# Side-chain swaps in a minibinder against a Chloroflexota protein

The target was an ABC transporter Uup C-terminal domain-containing protein from Chloroflexota.

Target sequence: MKRRTRPDPEPPVPEPLPDLPSNPAERAQAYQQTVLQYEALDQQIDALLQSSGGRTEDLSDEAFVRYRELADLRDLTYNRMKALERGLFDEV

Starting binder sequence: NKRRIYLELFEKINNLFIDFLRRIEDDDDDDDDDDDDDDDVKRKFEKNVDEFLKLDDDDDDKFKEFLAKRMKKLVKAVDRLIRRRRR

The predicted pose of the binder on its target:
């Protein structure tokens, strides 16, 4: 018996990062883009802190909101980078 | 400025890895030219990583260390895949 779509939904798994490609070359492309994004976020945070003397406590309220947004994105990007590394490099 | 140079070398190395992965995915046993190409890929990887590591920077640049760790992992992955293809 054949079905029009996948025979059944994938088994329930903890939410993996949904944009992790299964193809190794595509995963390596995503890895490169993720490293570049991490660097861009890190530079944006540095530039934001430089405008206020390098300390988060000296940021205006608006700049502090922006800082938190960038820091959260940087953390998510780092986690995605680590997930891509496991799929590419697998270690003992 | 230095971060741009580090990123360019990382991108070059990662592009070599992507090209290698695509080639071995399509590769059957037509060994017209692949064994020599695998050794050339490994040599290019090692050369580019050595160039990156030779960029002496004593400024405690965490970004260089971050990329160096990733580049070394890429070299090990290439070596593993080449050994798997030969066996």
């Amino acid at each position: 018996m054949k079905r029009r779509t996948r025979p059944d939904p994938e088994p329930p798994v903890p939410e993996p990062l949904p944009d992790l490609p299964s193809n190794p070359a595509e995963r390596a492309q995503a890895y490169q883009q993720t490293v570049l994004q991490y660097e861009a976020l890190d530079q944006q945070i540095d530039a934001l802190l430089q405008s206020s003397g390098g300390r988060t406590e000296d940021l205006s309220d608006e700049a502090f909101v922006r800082y938190r947004e960038l820091a959260d994105l940087r953390d998510l990007t780092y986690n995605r980078m680590k997930a891509l590394e496991r799929g590419l490099f697998d270690e003992v | 400025n230095k971060r741009r140079i580090y990123l360019e070398l990382f991108e070059k190395i990662n592009n070599l890895f992507i090209d290698f992965l695509r080639r071995i995915e399509d590769d059957d046993d037509d060994d017209d030219d692949d064994d020599d190409d695998d050794d050339d890929v490994k040599r290019k990887f090692e050369k580019n990583v050595d160039e990156f590591l030779k960029l002496d920077d004593d400024d405690d640049d965490k970004f260089k260390e971050f990329l160096a760790k990733r580049m070394k992992k890429l070299v090990k992955a290439v070596d593993r895949l080449i050994r798997r293809r030969r066996r």

All structures and changes in binding described here were computed predictions, and none was checked by experiment.

## 1. Asn1→Ser/Leu74→Met

Asn1→Ser/Leu74→Met was predicted to improve binding over the starting design and became the baseline for the next comparison. In binder helix 3, Leu74 had rested against target Phe89. Methionine kept that contact and also reached target Tyr31, plausibly because it is longer and more flexible. Binder position 1 made no lasting contact, so Met74 was the likelier contributor, although neither swap was tested alone.

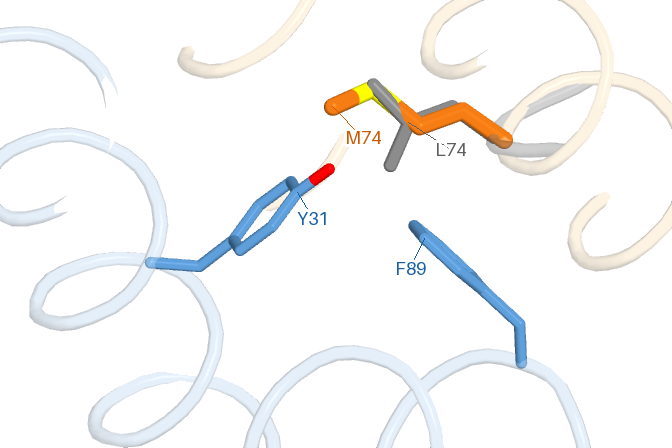
Leu74→Met beside target Tyr31 and Phe89, with the old side chain gray, the new one orange and target residues blue. Only one of the repeated predictions is pictured each time, with dashes for its possible hydrogen bonds; the discussion ignores those that don't recur across predictions.

## 2. Leu7→Phe

The Leu7→Phe variant was predicted to bind far more weakly and was dropped. Leu7, in binder helix 1, had lain against target Leu36 and Glu39. A rigid ring may have fitted there less easily, but the variant could not be placed reliably on the target.

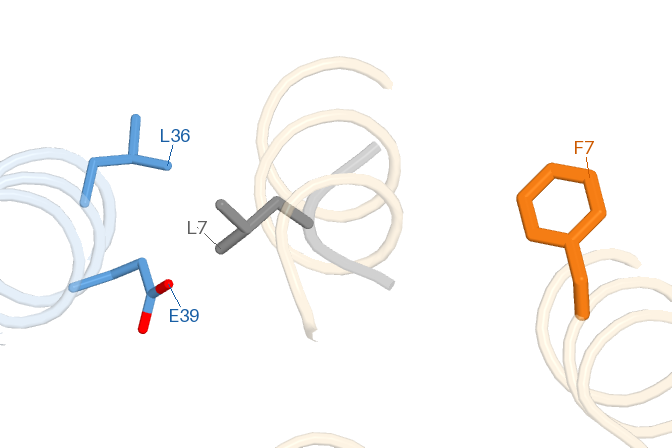
Leu7→Phe laid onto the earlier design's pose, near target Leu36 and Glu39.

## 3. Leu7→Tyr/Phe17→Met/Ile18→Leu

Together, Leu7→Tyr/Phe17→Met/Ile18→Leu were predicted to impair binding severely, so the baseline stood. Along binder helix 1, Leu7 had met target Leu36 and Glu39, Phe17 had met target Ala28, Leu88 and Phe89, and Ile18 had met target Ala28 and Gln29. Reshaping these hydrophobic side chains may have spoiled the fit, but no dependable complex emerged to show how.

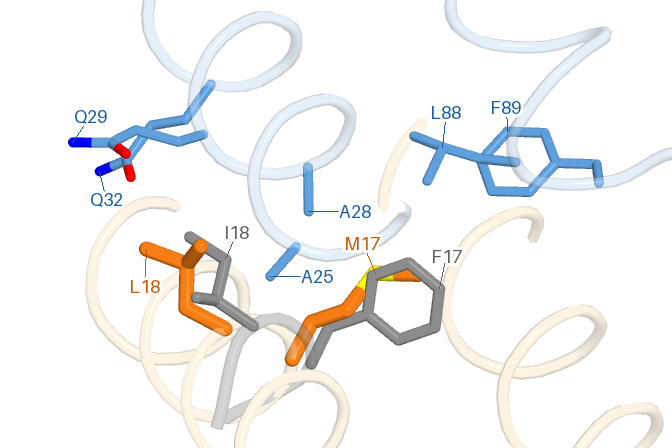
Phe17→Met/Ile18→Leu with target Ala28, Gln29, Leu88 and Phe89.

## 4. Phe63→Leu

With Phe63→Leu, the design was predicted to bind much more weakly, and the baseline was unchanged. Phe63, in binder helix 3, had leaned on target Glu39. Leucine offers less surface than phenylalanine, but the variant's placement was too uncertain for contacts to explain the result.

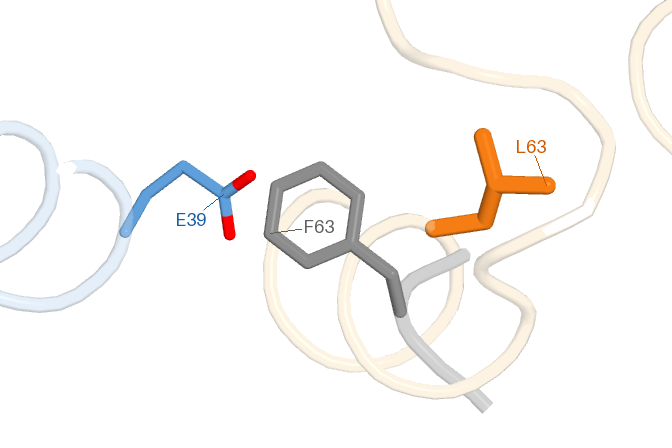
Phe63→Leu overlaid on the earlier design's pose, beside target Glu39.

## 5. Glu11→Ile/Lys62→Arg

Glu11→Ile/Lys62→Arg was predicted to leave binding about the same and was not adopted. In binder helix 1, isoleucine preserved glutamate's packing against target Gln32 and Leu36, but the backbone hydrogen bond to Gln32 disappeared. Binder Phe17 also parted from target Leu88, while position 62 in helix 3 stayed unengaged. A more hydrophobic partner for target Leu36 may have offset the losses.

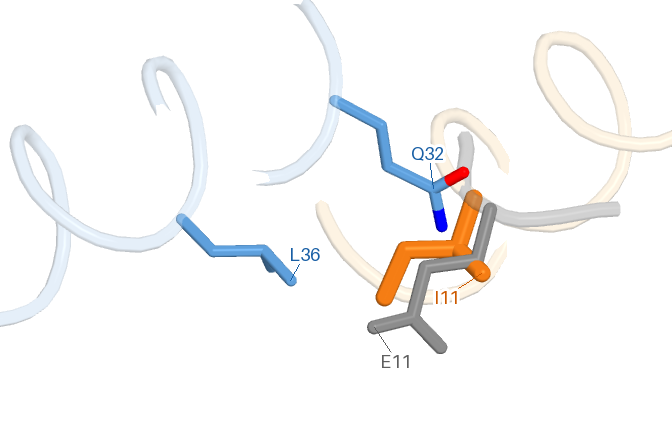
Glu11→Ile next to target Gln32 and Leu36.

## 6. Arg3→Gln/Lys73→Met/Arg80→Trp

The swaps Arg3→Gln/Lys73→Met/Arg80→Trp were predicted to impair binding greatly and were discarded. In binder helix 1, Arg3 had formed salt bridges with target Glu39 and Asp42, whereas glutamine only hydrogen-bonded to target Gln43. In helix 3, Met73 touched target Glu85 and Phe89 but lacked lysine's salt bridge to Glu85. Binder Trp80 lost arginine's hydrogen bond to the target Phe89 backbone and merely grazed the target's tail. Removing positive charge opposite an acidic surface was a plausible cause.

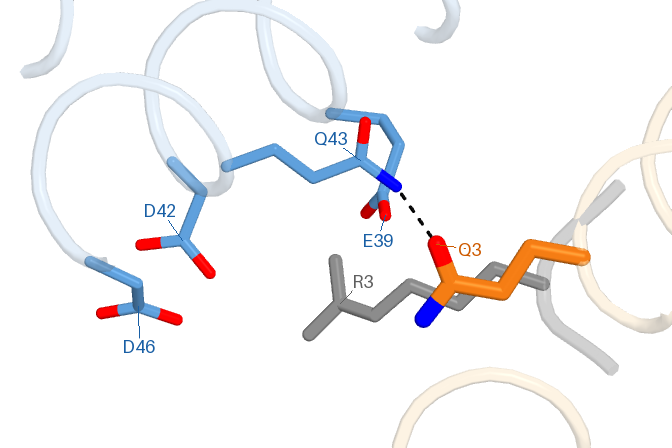
Arg3→Gln with target Glu39, Asp42, Gln43 and Asp46.

## 7. Leu7→Phe/Phe10→Tyr/Arg84→Lys

The variant carrying Leu7→Phe/Phe10→Tyr/Arg84→Lys was predicted to bind more weakly and was set aside. Binder Phe7 kept leucine's partners, and position 84 still only brushed target Val92. In helix 1, Phe10 had contacted target Tyr31, Gln32 and Val35, but tyrosine retained only Val35. Binder Glu11 also let go of target Gln32. Bulkier side chains may have unsettled helix 1, outweighing a new hydrogen bond from binder Arg70 to target Tyr31.

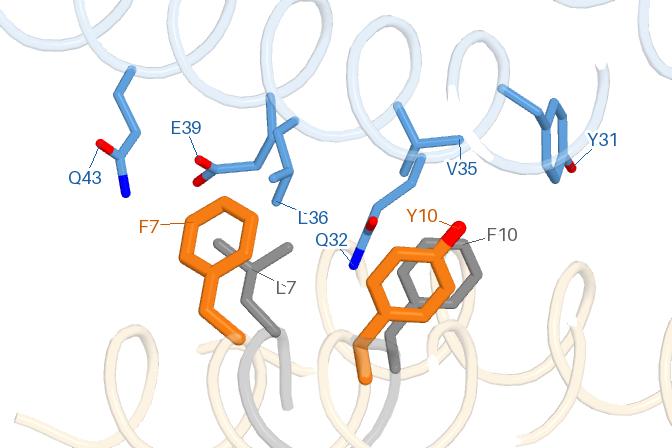
Leu7→Phe/Phe10→Tyr with target Tyr31, Gln32, Val35, Leu36 and Glu39.

## 8. Asn15→Thr/Arg22→Asn

Asn15→Thr/Arg22→Asn was predicted to impair binding, leaving the baseline in place. In binder helix 1, Asn15 had hydrogen-bonded to target Gln32, and Arg22 had rested on target Ala25. Both replacements scarcely met those partners, probably because their reach was shorter.

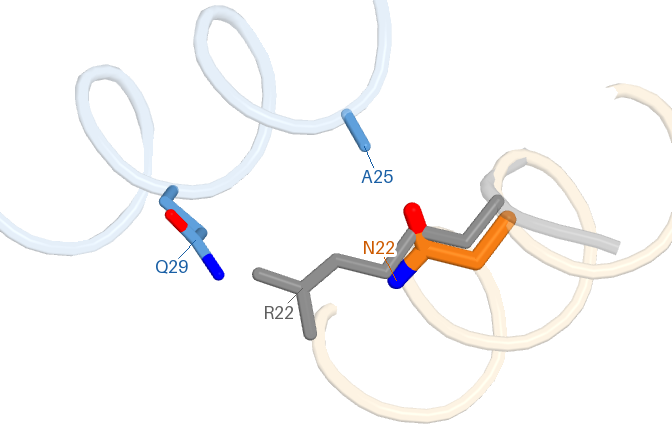
Arg22→Asn near target Ala25 and Gln29.

## 9. Asp30→Ala/Phe63→Leu/Arg86→Ala

After Asp30→Ala/Phe63→Leu/Arg86→Ala, the design was predicted to bind far more weakly and was not kept. Of these binder residues, only Phe63 had a steady target partner, Glu39. No trustworthy arrangement emerged, echoing Phe63→Leu alone on this baseline, so the alanines' effects remained unknown.

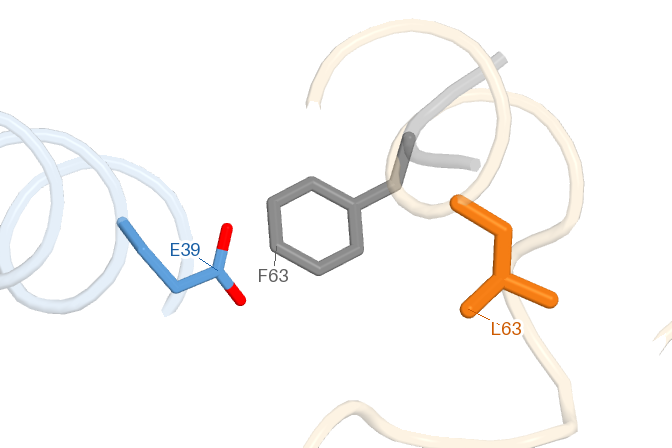
Phe63→Leu superimposed on the earlier design's pose, with target Glu39.

## 10. Phe10→Ala/Ile18→Leu/Phe66→Met

Phe10→Ala/Ile18→Leu/Phe66→Met was predicted to impair binding sharply and was rejected. Binder Phe10 had covered target Tyr31, Gln32 and Val35, and Ile18 had touched target Ala28 and Gln29. From helix 3, Phe66 had met target Tyr38 and Met81. Losing both rings probably removed much buried surface, although there was no reliable complex to inspect.

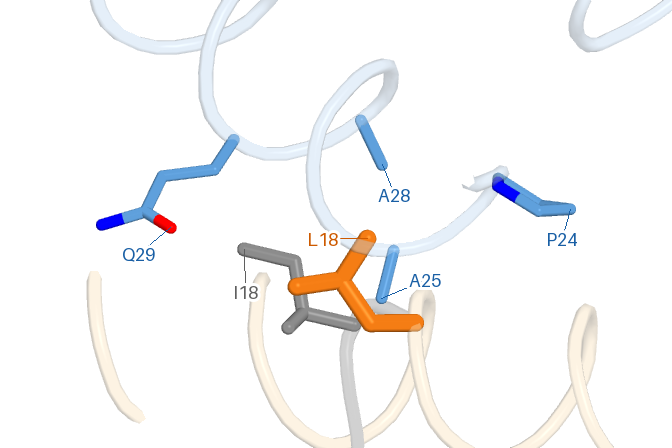
Ile18→Leu with target Pro24, Ala25, Ala28 and Gln29.

## 11. Glu8→Arg/Glu11→Ile/Asn14→Ser

The Glu8→Arg/Glu11→Ile/Asn14→Ser variant was predicted to bind more tightly and became the baseline. All three swaps lay in binder helix 1. Asn14 had hydrogen-bonded to the backbone of target Ala28, while serine bonded to target Gln32. Binder Ile11 kept the backbone bond to Gln32 and the packing against target Leu36, and Arg8 had no steady partner.

The smaller serine may have fitted better, and shedding two glutamates may have suited the acidic target. Neither effect was isolated, and some contacts were lost, including binder Arg3's salt bridge to target Asp42.

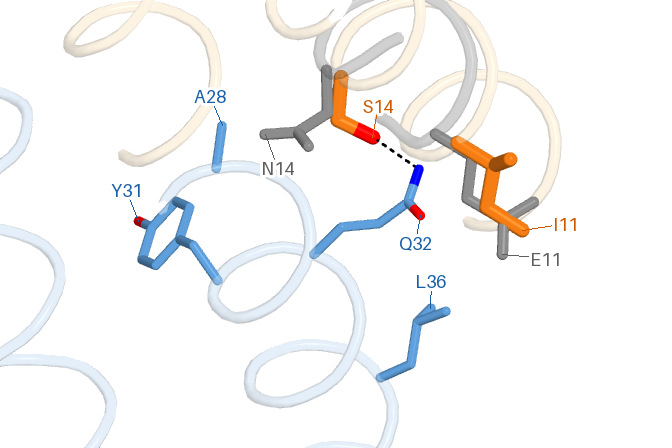
Glu11→Ile/Asn14→Ser with target Ala28, Tyr31, Gln32 and Leu36.

## 12. Ser14→Leu/Lys73→Tyr/Arg80→Phe/Arg84→Ser

Combining Ser14→Leu/Lys73→Tyr/Arg80→Phe/Arg84→Ser was predicted to impair binding heavily, and the baseline held. Binder Leu14 touched target Tyr31 and Gln32 but could not make serine's hydrogen bond. Helix 3 lost the salt bridges from Lys73 to target Glu85 and from Arg84 to target Glu91, plus Arg80's bond to the target Phe89 backbone. The binder also shifted, perhaps because these polar links had helped position it.

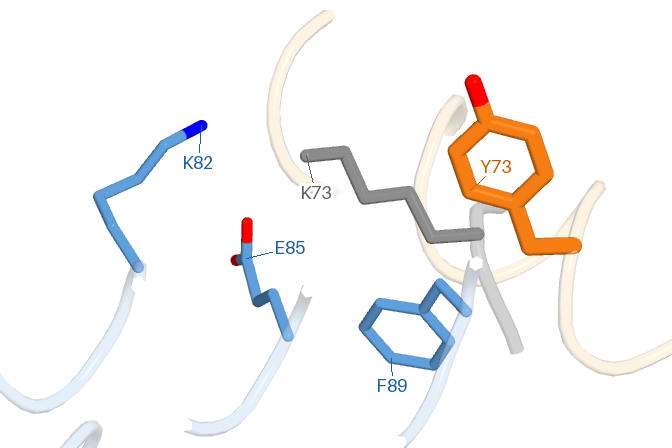
Lys73→Tyr beside target Lys82, Glu85 and Phe89.

## 13. Asp29→Gly/Phe45→Met/Asp59→Arg/Ala77→Gln

With Asp29→Gly/Phe45→Met/Asp59→Arg/Ala77→Gln, the design was predicted to bind more tightly, and all four swaps entered the baseline. In binder helix 3, Ala77 had touched only target Phe89. Glutamine kept that contact and hydrogen-bonded to both the backbone and side chain of target Asp90. Binder Ile18, Arg70 and Arg80 gained packing against target Gln32, Met81 and Asp90, respectively. The other swaps, in loops and helix 2, made no steady target contact, leaving Gln77 the likeliest but unproven contributor.

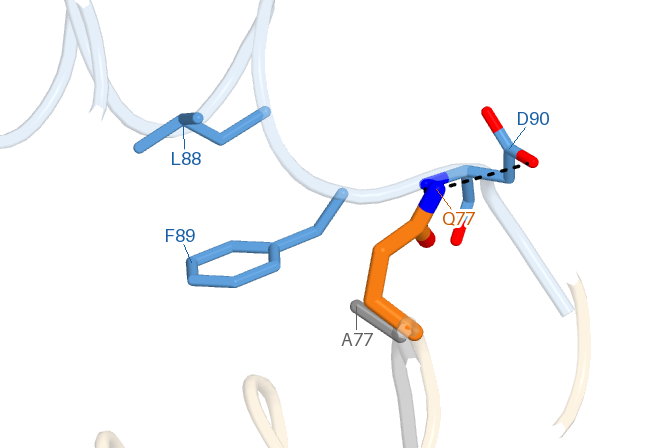
Ala77→Gln with target Leu88, Phe89 and Asp90.

## 14. Ser14→Gln

Ser14→Gln was predicted to impair binding, so serine stayed. Glutamine still touched and hydrogen-bonded to target Gln32. However, binder Phe10 and Ile18 lost Gln32, and binder Phe17 lost target Leu88. The longer side chain may have held its neighbors away from the target while keeping its own contacts.

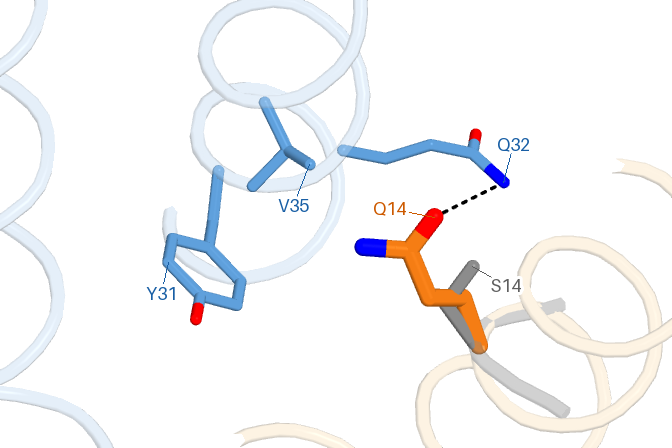
Ser14→Gln near target Tyr31, Gln32 and Val35.

## 15. Arg80→Lys

The Arg80→Lys variant was predicted to bind about as tightly as the baseline and was not carried forward. In binder helix 3, arginine had lain against target Asp90, whereas lysine found no lasting partner. That contact apparently mattered little, at least with the positive charge preserved.

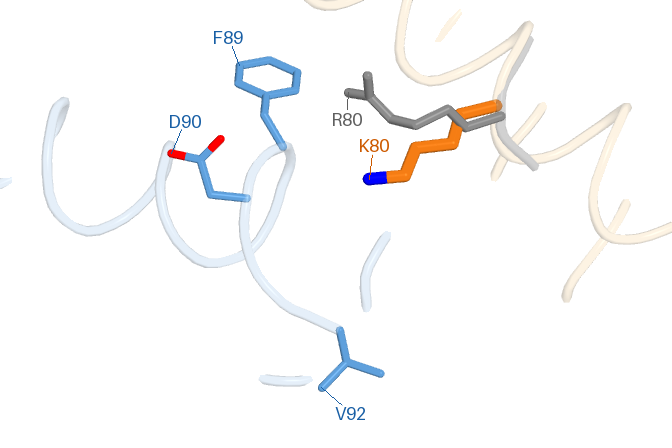
Arg80→Lys with target Phe89, Asp90 and Val92.

## 16. Phe63→Tyr

Phe63→Tyr left predicted binding essentially unchanged, and the baseline was retained. Either ring rested on target Glu39, suggesting room for the hydroxyl. Binder Arg3 lost its salt bridge to Glu39 and binder Arg70 its contact with target Tyr31, without evident cost.

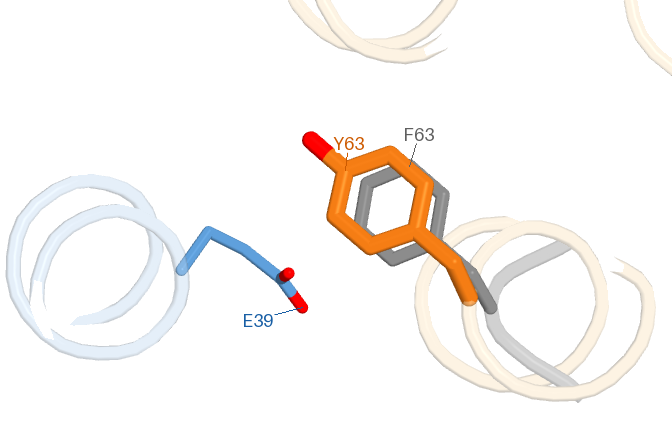
Phe63→Tyr beside target Glu39.

## 17. Leu7→Met/Leu21→Ile/Arg22→Met/Arg70→Gln

The variant with Leu7→Met/Leu21→Ile/Arg22→Met/Arg70→Gln was predicted to bind more weakly and was dropped. In binder helix 1, Met7 added contact with target Leu36, Ile21 kept target Pro24 and Ala25, and Met22 lost arginine's hydrogen bond to target Gln29. In helix 3, Gln70 hydrogen-bonded to target Tyr31 but gave up the salt bridge to target Glu85 and packing against Tyr31 and Met81. These losses may have outweighed the gains, including relief from repulsion by target Lys82.

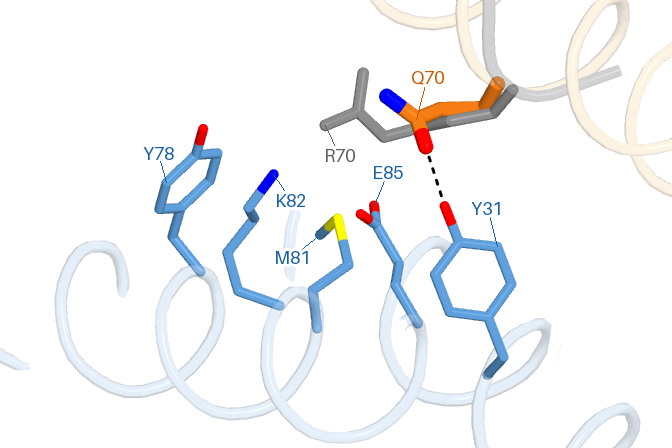
Arg70→Gln with target Tyr31, Met81, Lys82 and Glu85.

## 18. Phe63→Leu

On this baseline, Phe63→Leu was predicted to improve binding and was kept. Leucine met target Glu39 as phenylalanine had, and neighboring binder Lys62 gained a salt bridge to target Asp42, which may have helped. The same swap had been predicted to impair binding severely in variant 4. The swaps adopted since then presumably changed its effect, though the contacts did not reveal how.

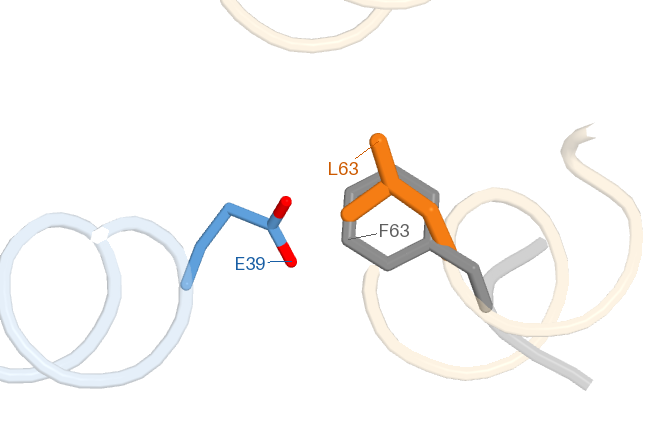
Phe63→Leu next to target Glu39.

## The final design

Variant 18 was the best overall and was predicted to bind far more tightly than the starting design, with a confidently modelled interface. It carried Asn1→Ser/Glu8→Arg/Glu11→Ile/Asn14→Ser/Asp29→Gly/Phe45→Met/Asp59→Arg/Phe63→Leu/Leu74→Met/Ala77→Gln.

Final binder sequence: SKRRIYLRLFIKISNLFIDFLRRIEDDDGDDDDDDDDDDDVKRKMEKNVDEFLKLDDDRDDKLKEFLAKRMKKMVKQVDRLIRRRRR

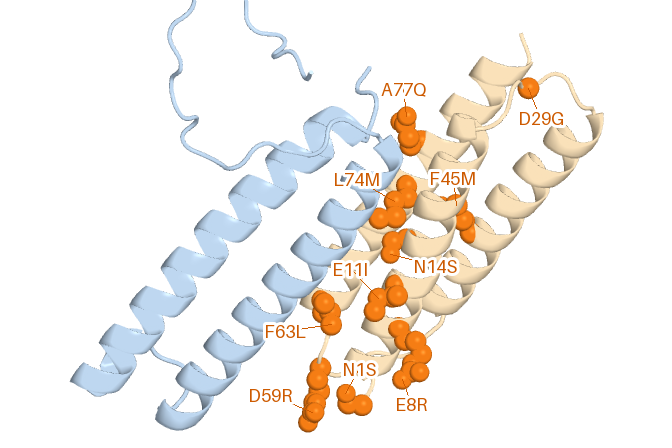
The whole final complex, with the target pale blue, the binder pale orange and side chains that differ from the start as orange spheres.

## What this target wants from a binder

The predictions favored a hydrophobic face built from binder helices 1 and 3. Leu7, Phe10, Ile11, Phe17, Ile18 and Leu21 followed the target helix from Pro24 to Glu39. Binder Phe66 covered target Val35, Tyr38 and Met81, while flexible Met74 spanned target Tyr31 and Phe89. Binder position 63 accepted either aromatic ring tried, and favored leucine only in the later background.

They also favored polar side chains of suitable length: a small serine at binder position 14 and asparagine at 15 for target Gln32, arginine at 22 for target Gln29, and glutamine at 77 for target Asp90. Positive side chains at binder positions 3, 62, 70, 73 and 84 paired with target Glu39, Asp42, Glu85 and Asp90.

The predictions argued against aromatic rings at binder position 7, larger residues at 14, shorter ones at 15 and 22, replacing Phe10 or Phe66, and stripping positive charge from the interface. Of these warnings, only Leu7→Phe and Ser14→Gln were tested alone, so the rest were inferred from combined swaps.